Side-chain replacements in a minibinder against a tetratricopeptide repeat protein

The target is a tetratricopeptide repeat protein from a Gammaproteobacteria bacterium.

Target sequence: MMRACLLWALPFAVLAHPALETRIDDLNRAIAKTPTSAQLYLRRGYLHAQHGKTDQARQDYETAQQFSDGTNVRVALGNLYLHKGDHLKAHESFKAALAKSKDSSPAWLGQAKTAIALGAYELATLSYNRYLKFSNNPQPGYLAAAVRAIAPYDRKAAIELLNDGLKKFGPVPTLTALADELGPLSLIK

Starting binder sequence: RLEDLERIQAALRGGASPEEMKRMLREFADRNYPPSPRRDEFLRAVEASDDPADLWRLLFKYDLDD

Here is the predicted structure of the unmutated complex.
Amino acid sequence: MMRACLLWALPFAVLAHPALETRIDDLNRAIAKTPTSAQLYLRRGYLHAQHGKTDQARQDYETAQQFSDGTNVRVALGNLYLHKGDHLKAHESFKAALAKSKDSSPAWLGQAKTAIALGAYELATLSYNRYLKFSNNPQPGYLAAAVRAIAPYDRKAAIELLNDGLKKFGPVPTLTALADELGPLSLIK
Amino acid sequence: RLEDLERIQAALRGGASPEEMKRMLREFADRNYPPSPRRDEFLRAVEASDDPADLWRLLFKYDLDD
């Protein structure tokens, strides 16, 4: 996590844990040099969002979108809307991101979470399966949380998603505990 | 499209009848789906349901295809 620095020869203490203000100042200077770089606004927006500065994050994401309306900026806006509870805007942002890149695992994960919030449990199941397909490092914890959220409202969809997770991850403790709770149907329909 | 979805969501939360939901979903299809077999499948599913929550979920089920 801490080794995002491109300058491996630099003293570890200089670049190991920069303060938020230093990271923002670095991005402000880079933006001043290249004021049309969508990627720089996107990076600053991520920092603002991570530290609860939602309006500043939104402004940066919207500025990034004006210069390049790609998959990553659509995912960032989708995550911001999801955090704010604006689930229809989140859904539309993730859908637009997926129209640009069908293999974006961050977009599928965001769509899955948004679909749960909308009560669209078939979409949630599909979206999480696509996340599992395209992610380089899928997390069984997200699947377990999704299964628990869906189960009271659509037990069949929850069991199907759990079975897909068991095929992907094997019988890891998080999933086997949940399977015991729900009565798994990997072999039962 | 977003404005249509927002109106339908508000109607669902306000207790819209299945008949009101079906009308709104038919209008949604007219504005947002070109004539296609998928539009026909959507409309058949709409007419087959009597549950406003199920009708709401149909809006997202038929958005899944590439």
């Amino acid at each position: 996590m801490m080794r995002a620095c491109l300058l491996w020869a630099l003293p570890f203490a200089v670049l190991a844990h920069p303060a938020l203000e230093t990271r923002i100042d670095d991005l402000n200077r880079a933006i001043a040099k290249t004021p049309t770089s969508a990627q720089l606004y996107l990076r600053r927006g991520y920092l603002h969002a991570q530290h609860g500065k939602t309006d500043q994050a939104r402004q940066d994401y919207e500025t990034a979108q004006q210069f390049s309306d790609g998959t990553n900026v659509r995912v960032a806006l989708g995550n911001l809307y999801l955090h704010k509870g604006d689930h229809l805007k989140a859904h539309e942002s993730f859908k637009a991101a997926l129209a640009k890149s069908k293999d974006s695992s961050p977009a599928w994960l965001g769509q899955a979470k948004t679909a749960i919030a909308l009560g669209a449990y078939e979409l949630a199941t599909l979206s999480y399966n696509r996340y599992l397909k395209f992610s380089n490092n899928p997390q069984p914890g997200y699947l377990a949380a999704a299964v628990r959220a869906i189960a009271p409202y659509d037990r069949k969809a929850a069991i199907e998603l759990l079975n897909d997770g068991l095929k992907k991850f094997g019988p890891v403790p998080t999933l086997t505990a949940l399977a015991d709770e729900l009565g798994p149907l990997s072999l039962i329909k | 499209r977003l404005e249509d979805l927002e109106r339908i969501q508000a109607a669902l939360r306000g207790g819209a009848s299945p008949e009101e939901m079906k009308r709104m979903l038919r209008e949604f299809a007219d504005r947002n789906y070109p004539p296609s077999p998928r539009r026909d499948e959507f409309l058949r599913a709409v007419e087959a349901s009597d549950d406003p929550a199920d009708l709401w979920r149909l809006l997202f089920k038929y958005d899944l295809d590439d």

All structures and binding effects described here come from computation, and none has been measured.

The first round tests L5F/R57Y/D66G against the starting design, the initial baseline. With these replacements in place, the binder is predicted to underperform it by a wide margin. In the baseline, the binder's Leu5 rests on target Leu88, its Arg57 lies against target Gly119, and its Asp66 grazes target Lys102. The variant has no reliable docked structure. Rigid aromatic rings may fit poorly where Leu5 and Arg57 sit, but no single replacement can be blamed.

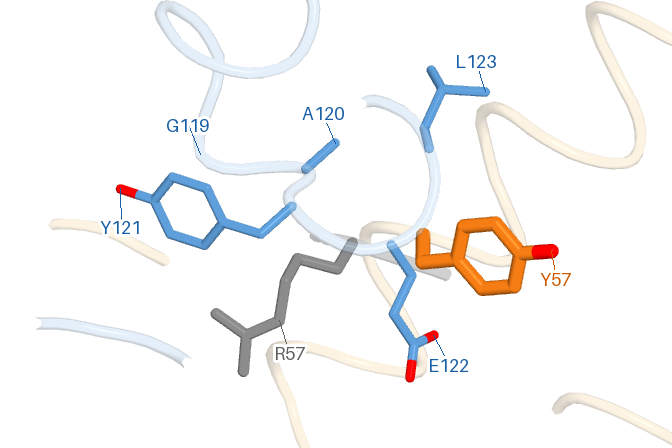
R57Y beside target residues Gly119 to Leu123, with the old side chain in gray, the new one in orange and the target's residues in blue. In every panel, a dashed line is a polar contact in that particular model; the description keeps to bonds found in a majority of the models.

Next comes D54H/L64A, both in the binder's fourth helix. The predicted interaction with the target benefits, and this variant becomes the baseline. Position 54 has no lasting target contact with either side chain. Leu64 lay against target Leu123 and Leu126, which the smaller alanine only brushes. Meanwhile the binder's Arg1, Leu5 and Arg57 gain contact with target Lys95, Glu92 and Glu122, respectively. Less bulk at 64 may let the rest of the surface settle, although His54 could also contribute.

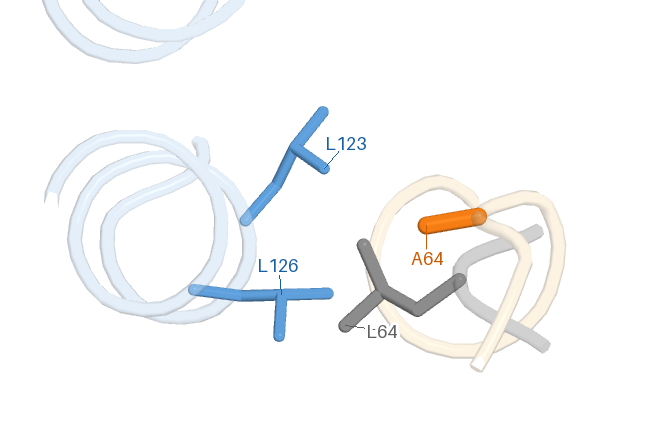
L64A with target Leu123 and Leu126.

In this binder, R1Q/Q9Y/R57K sharply reduces predicted binding. Glutamine at the binder's N-terminus gives up the salt bridge from Arg1 to target Glu92, and Tyr9 loses the contact Gln9 made with target Leu88. The binder's Lys57 touches target Gly119 and Tyr121 but lacks arginine's salt bridge to Glu122. Keeping a positive charge does not guarantee keeping an ion pair, since lysine is shorter and has no broad guanidinium group.

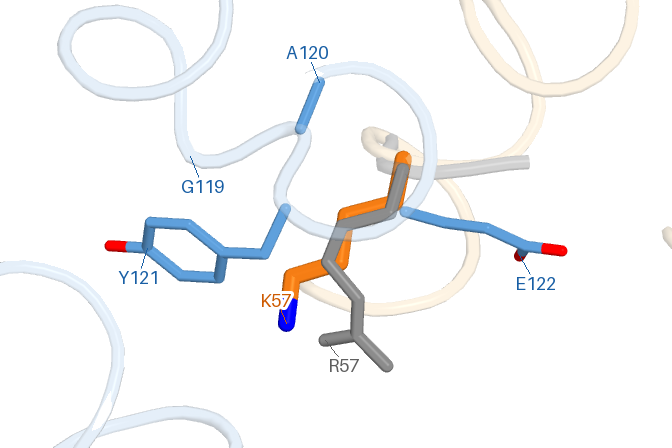
R57K with target Gly119, Ala120, Tyr121 and Glu122.

It would seem from the modelling that L5M/W56D leaves affinity for the target much lower. The binder's Leu5 and Trp56 both cover target Leu88 in the baseline, and Trp56 also hydrogen-bonds to the backbone of target Leu118. No dependable pose emerges for the variant. Methionine stays hydrophobic, so the likelier culprit is aspartate, which puts a small charged group in place of a large ring on a nonpolar surface.

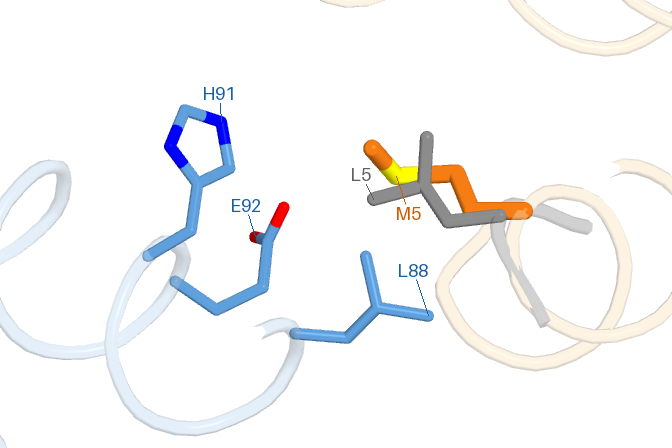
L5M with target Leu88, His91 and Glu92.

F60L/D63F makes predicted binding far weaker. The binder's Phe60 spans a largely hydrophobic patch formed by target Leu88, His91, Leu118, Ala120 and Leu123. A helical turn away, its Asp63 hydrogen-bonds to target His91 and forms a salt bridge with target Lys95. The variant cannot be placed with confidence. Phenylalanine at 63 can supply neither side-chain interaction, which may explain the loss, but its effect is not separable from that of Leu60.

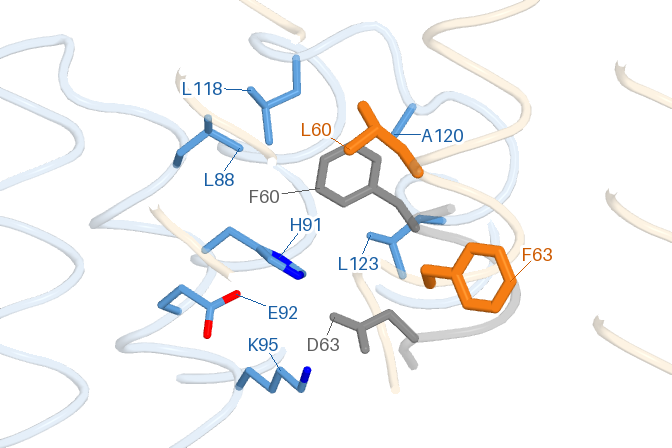
F60L/D63F with target Leu88, His91, Lys95, Leu118 and nearby residues.

With R1M/D65G in place, the binder appears in the predictions to fall short of the baseline. Met1 only skims target Glu92 and Lys95, without the salt bridge that Arg1 made to Glu92. At the other end of the binder, Gly65 grazes target Leu126, where Asp65 had paired with target Lys102. New contacts from the binder's Ala64 to target Trp108 and Leu126 apparently do not make up for the missing ion pairs.

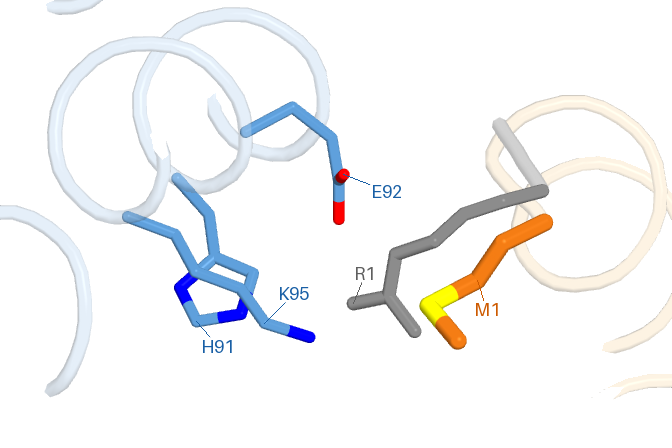
R1M with target His91, Glu92 and Lys95.

The modelled interaction between the target and the L2F/Q9L variant suffers badly. Both replacements, in the binder's first helix, keep their partners: position 2 still meets target Leu88 and Lys89, and position 9 still meets Leu88. Their neighbors change instead, as the binder's Arg1 stops resting on target Glu92 and Lys95, and its Leu5 leaves Glu92. The larger ring may nudge the start of the helix outward, though the contacts hardly account for so large a drop.

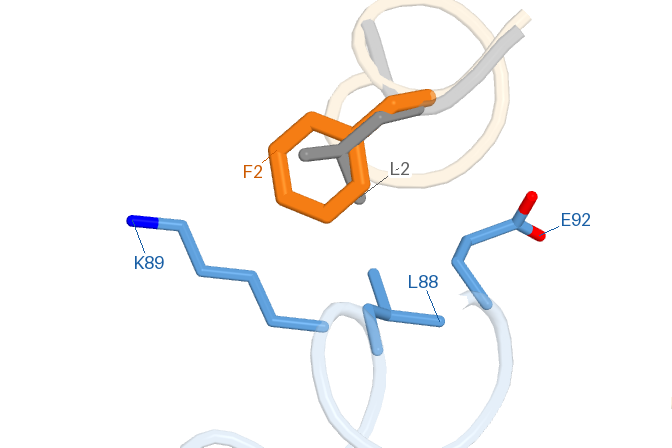
L2F with target Leu88, Lys89 and Glu92.

In the next round, L5W/A64I reduces the binder's predicted affinity. The binder's Trp5 keeps target Leu88 but touches His91 instead of Glu92, while its Ile64 presses on target Trp108 and Leu123. Arg1 of the binder loses its salt bridge to Glu92. Added hydrophobic bulk thus makes local contacts, seemingly at a cost elsewhere. This agrees with a preference for a small residue at 64, without establishing it.

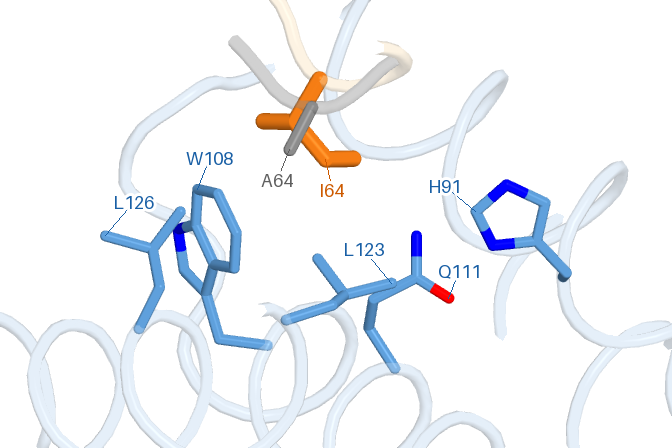
A64I with target His91, Trp108, Gln111, Leu123 and Leu126.

F60W/D65Q would seem to leave computed affinity far lower. The binder's Trp60 retains target Leu88, Leu118 and Ala120 but loses His91 and Leu123, and its neutral Gln65 lets go of target Lys102. The whole binder shifts, and the link from its Arg1 to target Glu92 breaks. The indole may be too large to sit where the phenyl ring did.

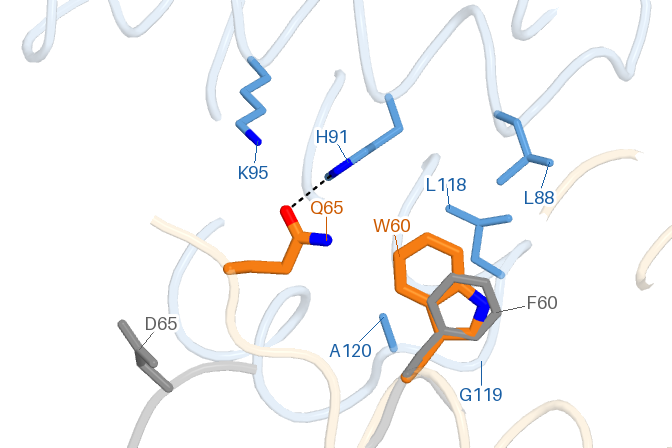
F60W/D65Q with target Leu88, His91, Lys95 and Leu118 to Ala120, the old binder laid onto the new pose.

Q9A/F60S makes modelled binding much weaker. The binder's Gln9 and Phe60 both touched target Leu88, and with both shortened there is no trustworthy pose. A small polar serine probably leaves the target's hydrophobic patch poorly covered, although the loss of Gln9 may matter too.

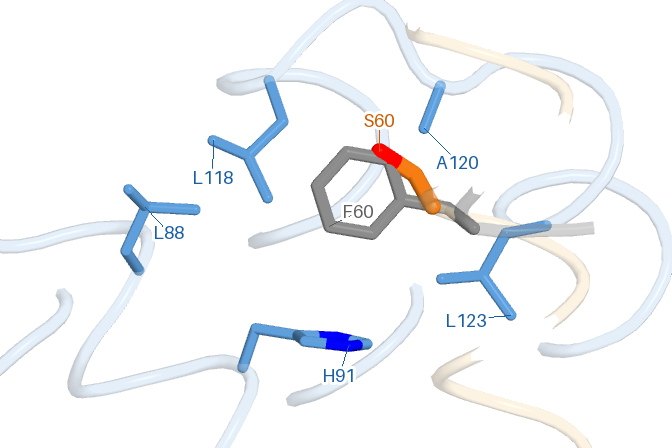
F60S with target Leu88, His91, Leu118, Ala120 and Leu123, the variant laid onto the earlier design's pose.

With R1K/Q9D/K61H in place, the binder is expected to bind far less well than the baseline. Its Lys1 fails to hold target Glu92 despite the conserved charge, and its Asp9 makes no steady contact, where Gln9 reached target Leu88. His61 touches target Glu122 as Lys61 did, but the binder's Arg57 no longer lies against that glutamate and its Phe60 loses target Leu123. Both contact helices appear to loosen.

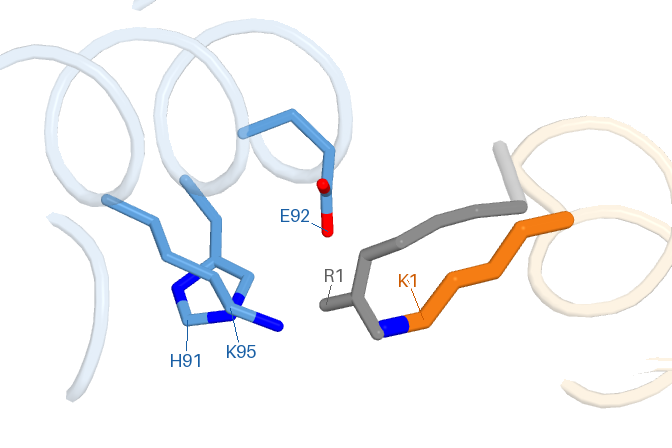
R1K with target His91, Glu92 and Lys95.

The predicted interaction between the target and the E6R/D66N variant benefits, making it the new baseline. The binder's Glu6 only brushed target Leu88, whereas Arg6 lies against it and forms a salt bridge with target Asp86. Arginine suits such a spot, with a hydrocarbon stem for the leucine and a positive tip for the carboxylate. At the binder's C-terminus, a backbone hydrogen bond moves from target Arg130 to Lys95. The new ion pair is a plausible source of the gain, though the two replacements arrive together.

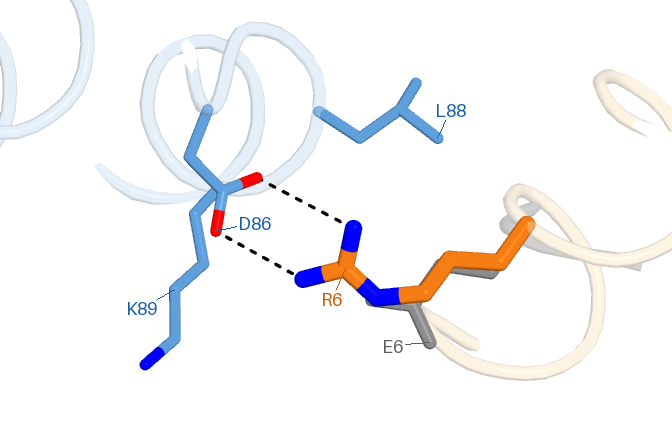
E6R with target Asp86, Leu88 and Lys89.

L2F/R57Y/D63F greatly reduces predicted binding and yields no credible pose. In the baseline, the binder's Leu2 sits on target Leu88 and Lys89, its Arg57 pairs with target Glu122, and its Asp63 hydrogen-bonds to target His91. Aromatic rings at 57 and 63 remove charges that face complementary groups. Each of these replacements has appeared in an earlier setback, but never alone.

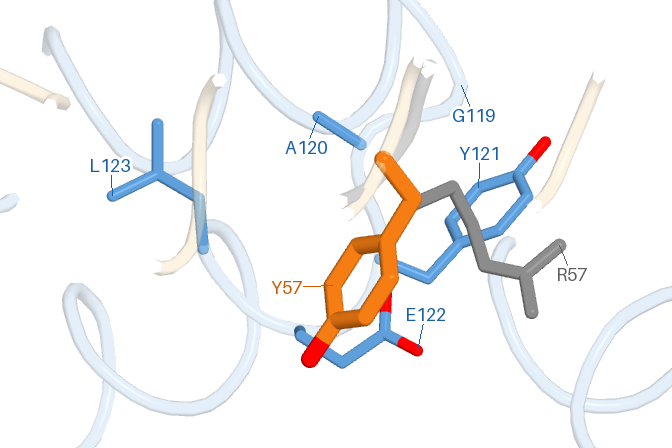
R57Y with target Gly119 to Leu123, the variant laid onto the earlier design's pose.

It would seem that R7A/F60I leaves predicted affinity about where it was, so the baseline stands. Binder position 7 has no steady target contact before or after. Ile60 keeps only target Ala120 from the broad patch that Phe60 covered, but the binder's Lys61 now reaches target Leu123, and its Asp63 gains a salt bridge and a backbone hydrogen bond with target Lys95. These gains may offset the lost ring, so an aromatic residue at 60 appears dispensable.

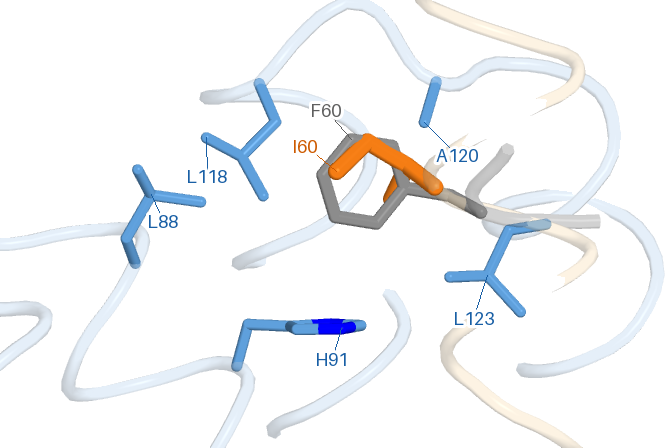
F60I with target Leu88, His91, Leu118, Ala120 and Leu123.

R1E/Q9N/K61A makes computed binding far weaker. None of the new side chains keeps a steady target contact. The binder's Glu1 reverses the charge that paired with target Glu92, its shorter Asn9 misses target Leu88, and its Ala61 cannot reach target Glu122. Trp56 of the binder also slips off Leu88, so the damage seems to extend beyond the replaced positions.

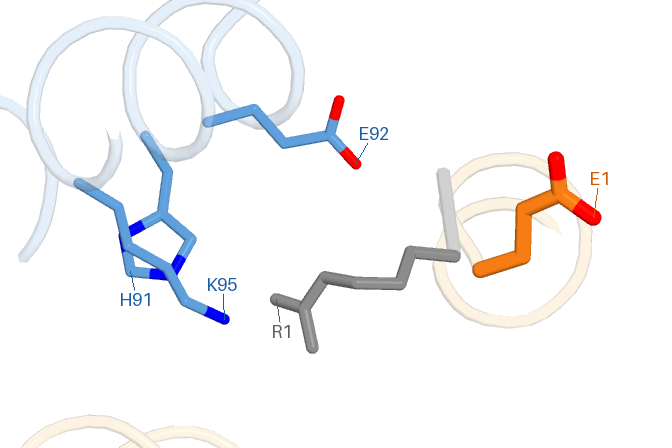
R1E with target His91, Glu92 and Lys95.

With D65G/N66D in place, the binder appears to roughly match the baseline in predicted binding, and the pair is not kept. Its Asp65, which in this baseline only grazes target Leu126 and Arg130, gives way to a glycine with a backbone hydrogen bond to target Lys102. The restored Asp66 rests on target Trp108 and pairs with Arg130. The binder's tail seems able to trade partners, which points indirectly to Arg6 as the more useful half of E6R/D66N.

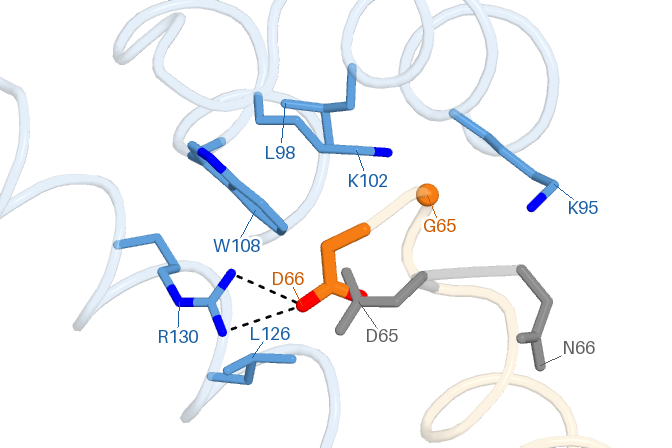
D65G/N66D with target Lys95, Leu98, Lys102, Trp108, Leu126 and Arg130.

The modelled interaction between the target and the E3A/L25I/F60I variant benefits, and these replacements are carried forward. Binder positions 3 and 25 have no steady target contact. Ile60 again touches only target Ala120, while the binder's Lys61 moves from target Glu122 to Leu123 and its Asp63 bonds more extensively with target Lys95. Because F60I gave no gain alongside R7A, the contacts do not explain this improvement, and effects within the binder itself may be involved.

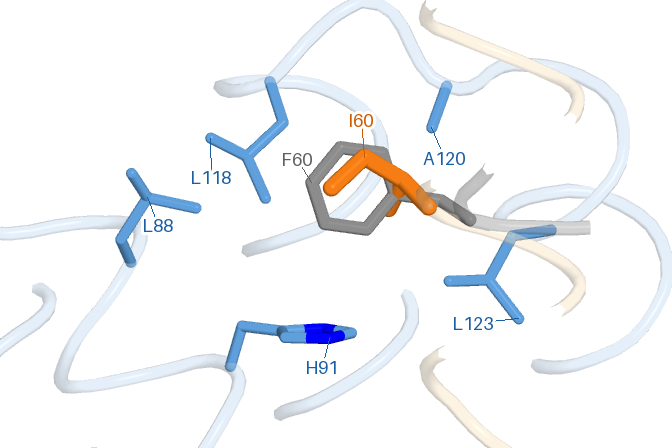
F60I beside target Leu88, His91, Leu118, Ala120 and Leu123.

This design, carrying E3A/E6R/L25I/D54H/F60I/L64A/D66N, is the best overall. It is predicted to bind far better than the starting design, with a confidently modelled interface.

Final binder sequence: RLADLRRIQAALRGGASPEEMKRMIREFADRNYPPSPRRDEFLRAVEASDDPAHLWRLLIKYDADN

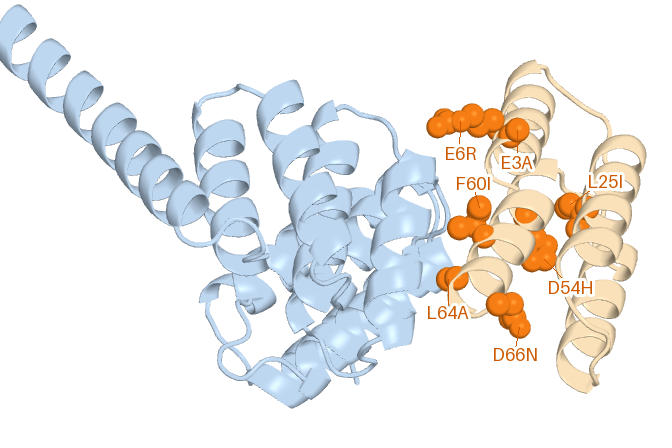
The final complex, with the target in pale blue, the binder in pale orange and side chains that differ from the start as orange spheres.

The predictions favor a binder whose first and fourth helices cover the target's hydrophobic surface and pair with the charges around it. Target Leu88 is surrounded by the binder's Leu2, Leu5, Arg6, Gln9 and Trp56, and the tryptophan also bonds to the target's Leu118 backbone. Binder position 60 accepts isoleucine or phenylalanine over target Ala120, while Lys61 and a small Ala64 meet target Leu123. At the rim, the models favor binder arginines at 6 and 57 for target Asp86 and Glu122, and aspartate at 63 for target His91 and Lys95. The binder's Asp65 can pair with target Lys102, though the tail is more tolerant.

Since replacements were always combined, the cautions are inferences. Every variant that replaced the binder's Arg1 or Gln9 fared worse, even though Arg1 no longer pairs with target Glu92 in the final model. The predictions also disfavor aromatic rings at binder positions 2, 5, 57 and 63, aspartate at 56, lysine in place of the interface arginines at 1 and 57, and tryptophan, serine or leucine at 60.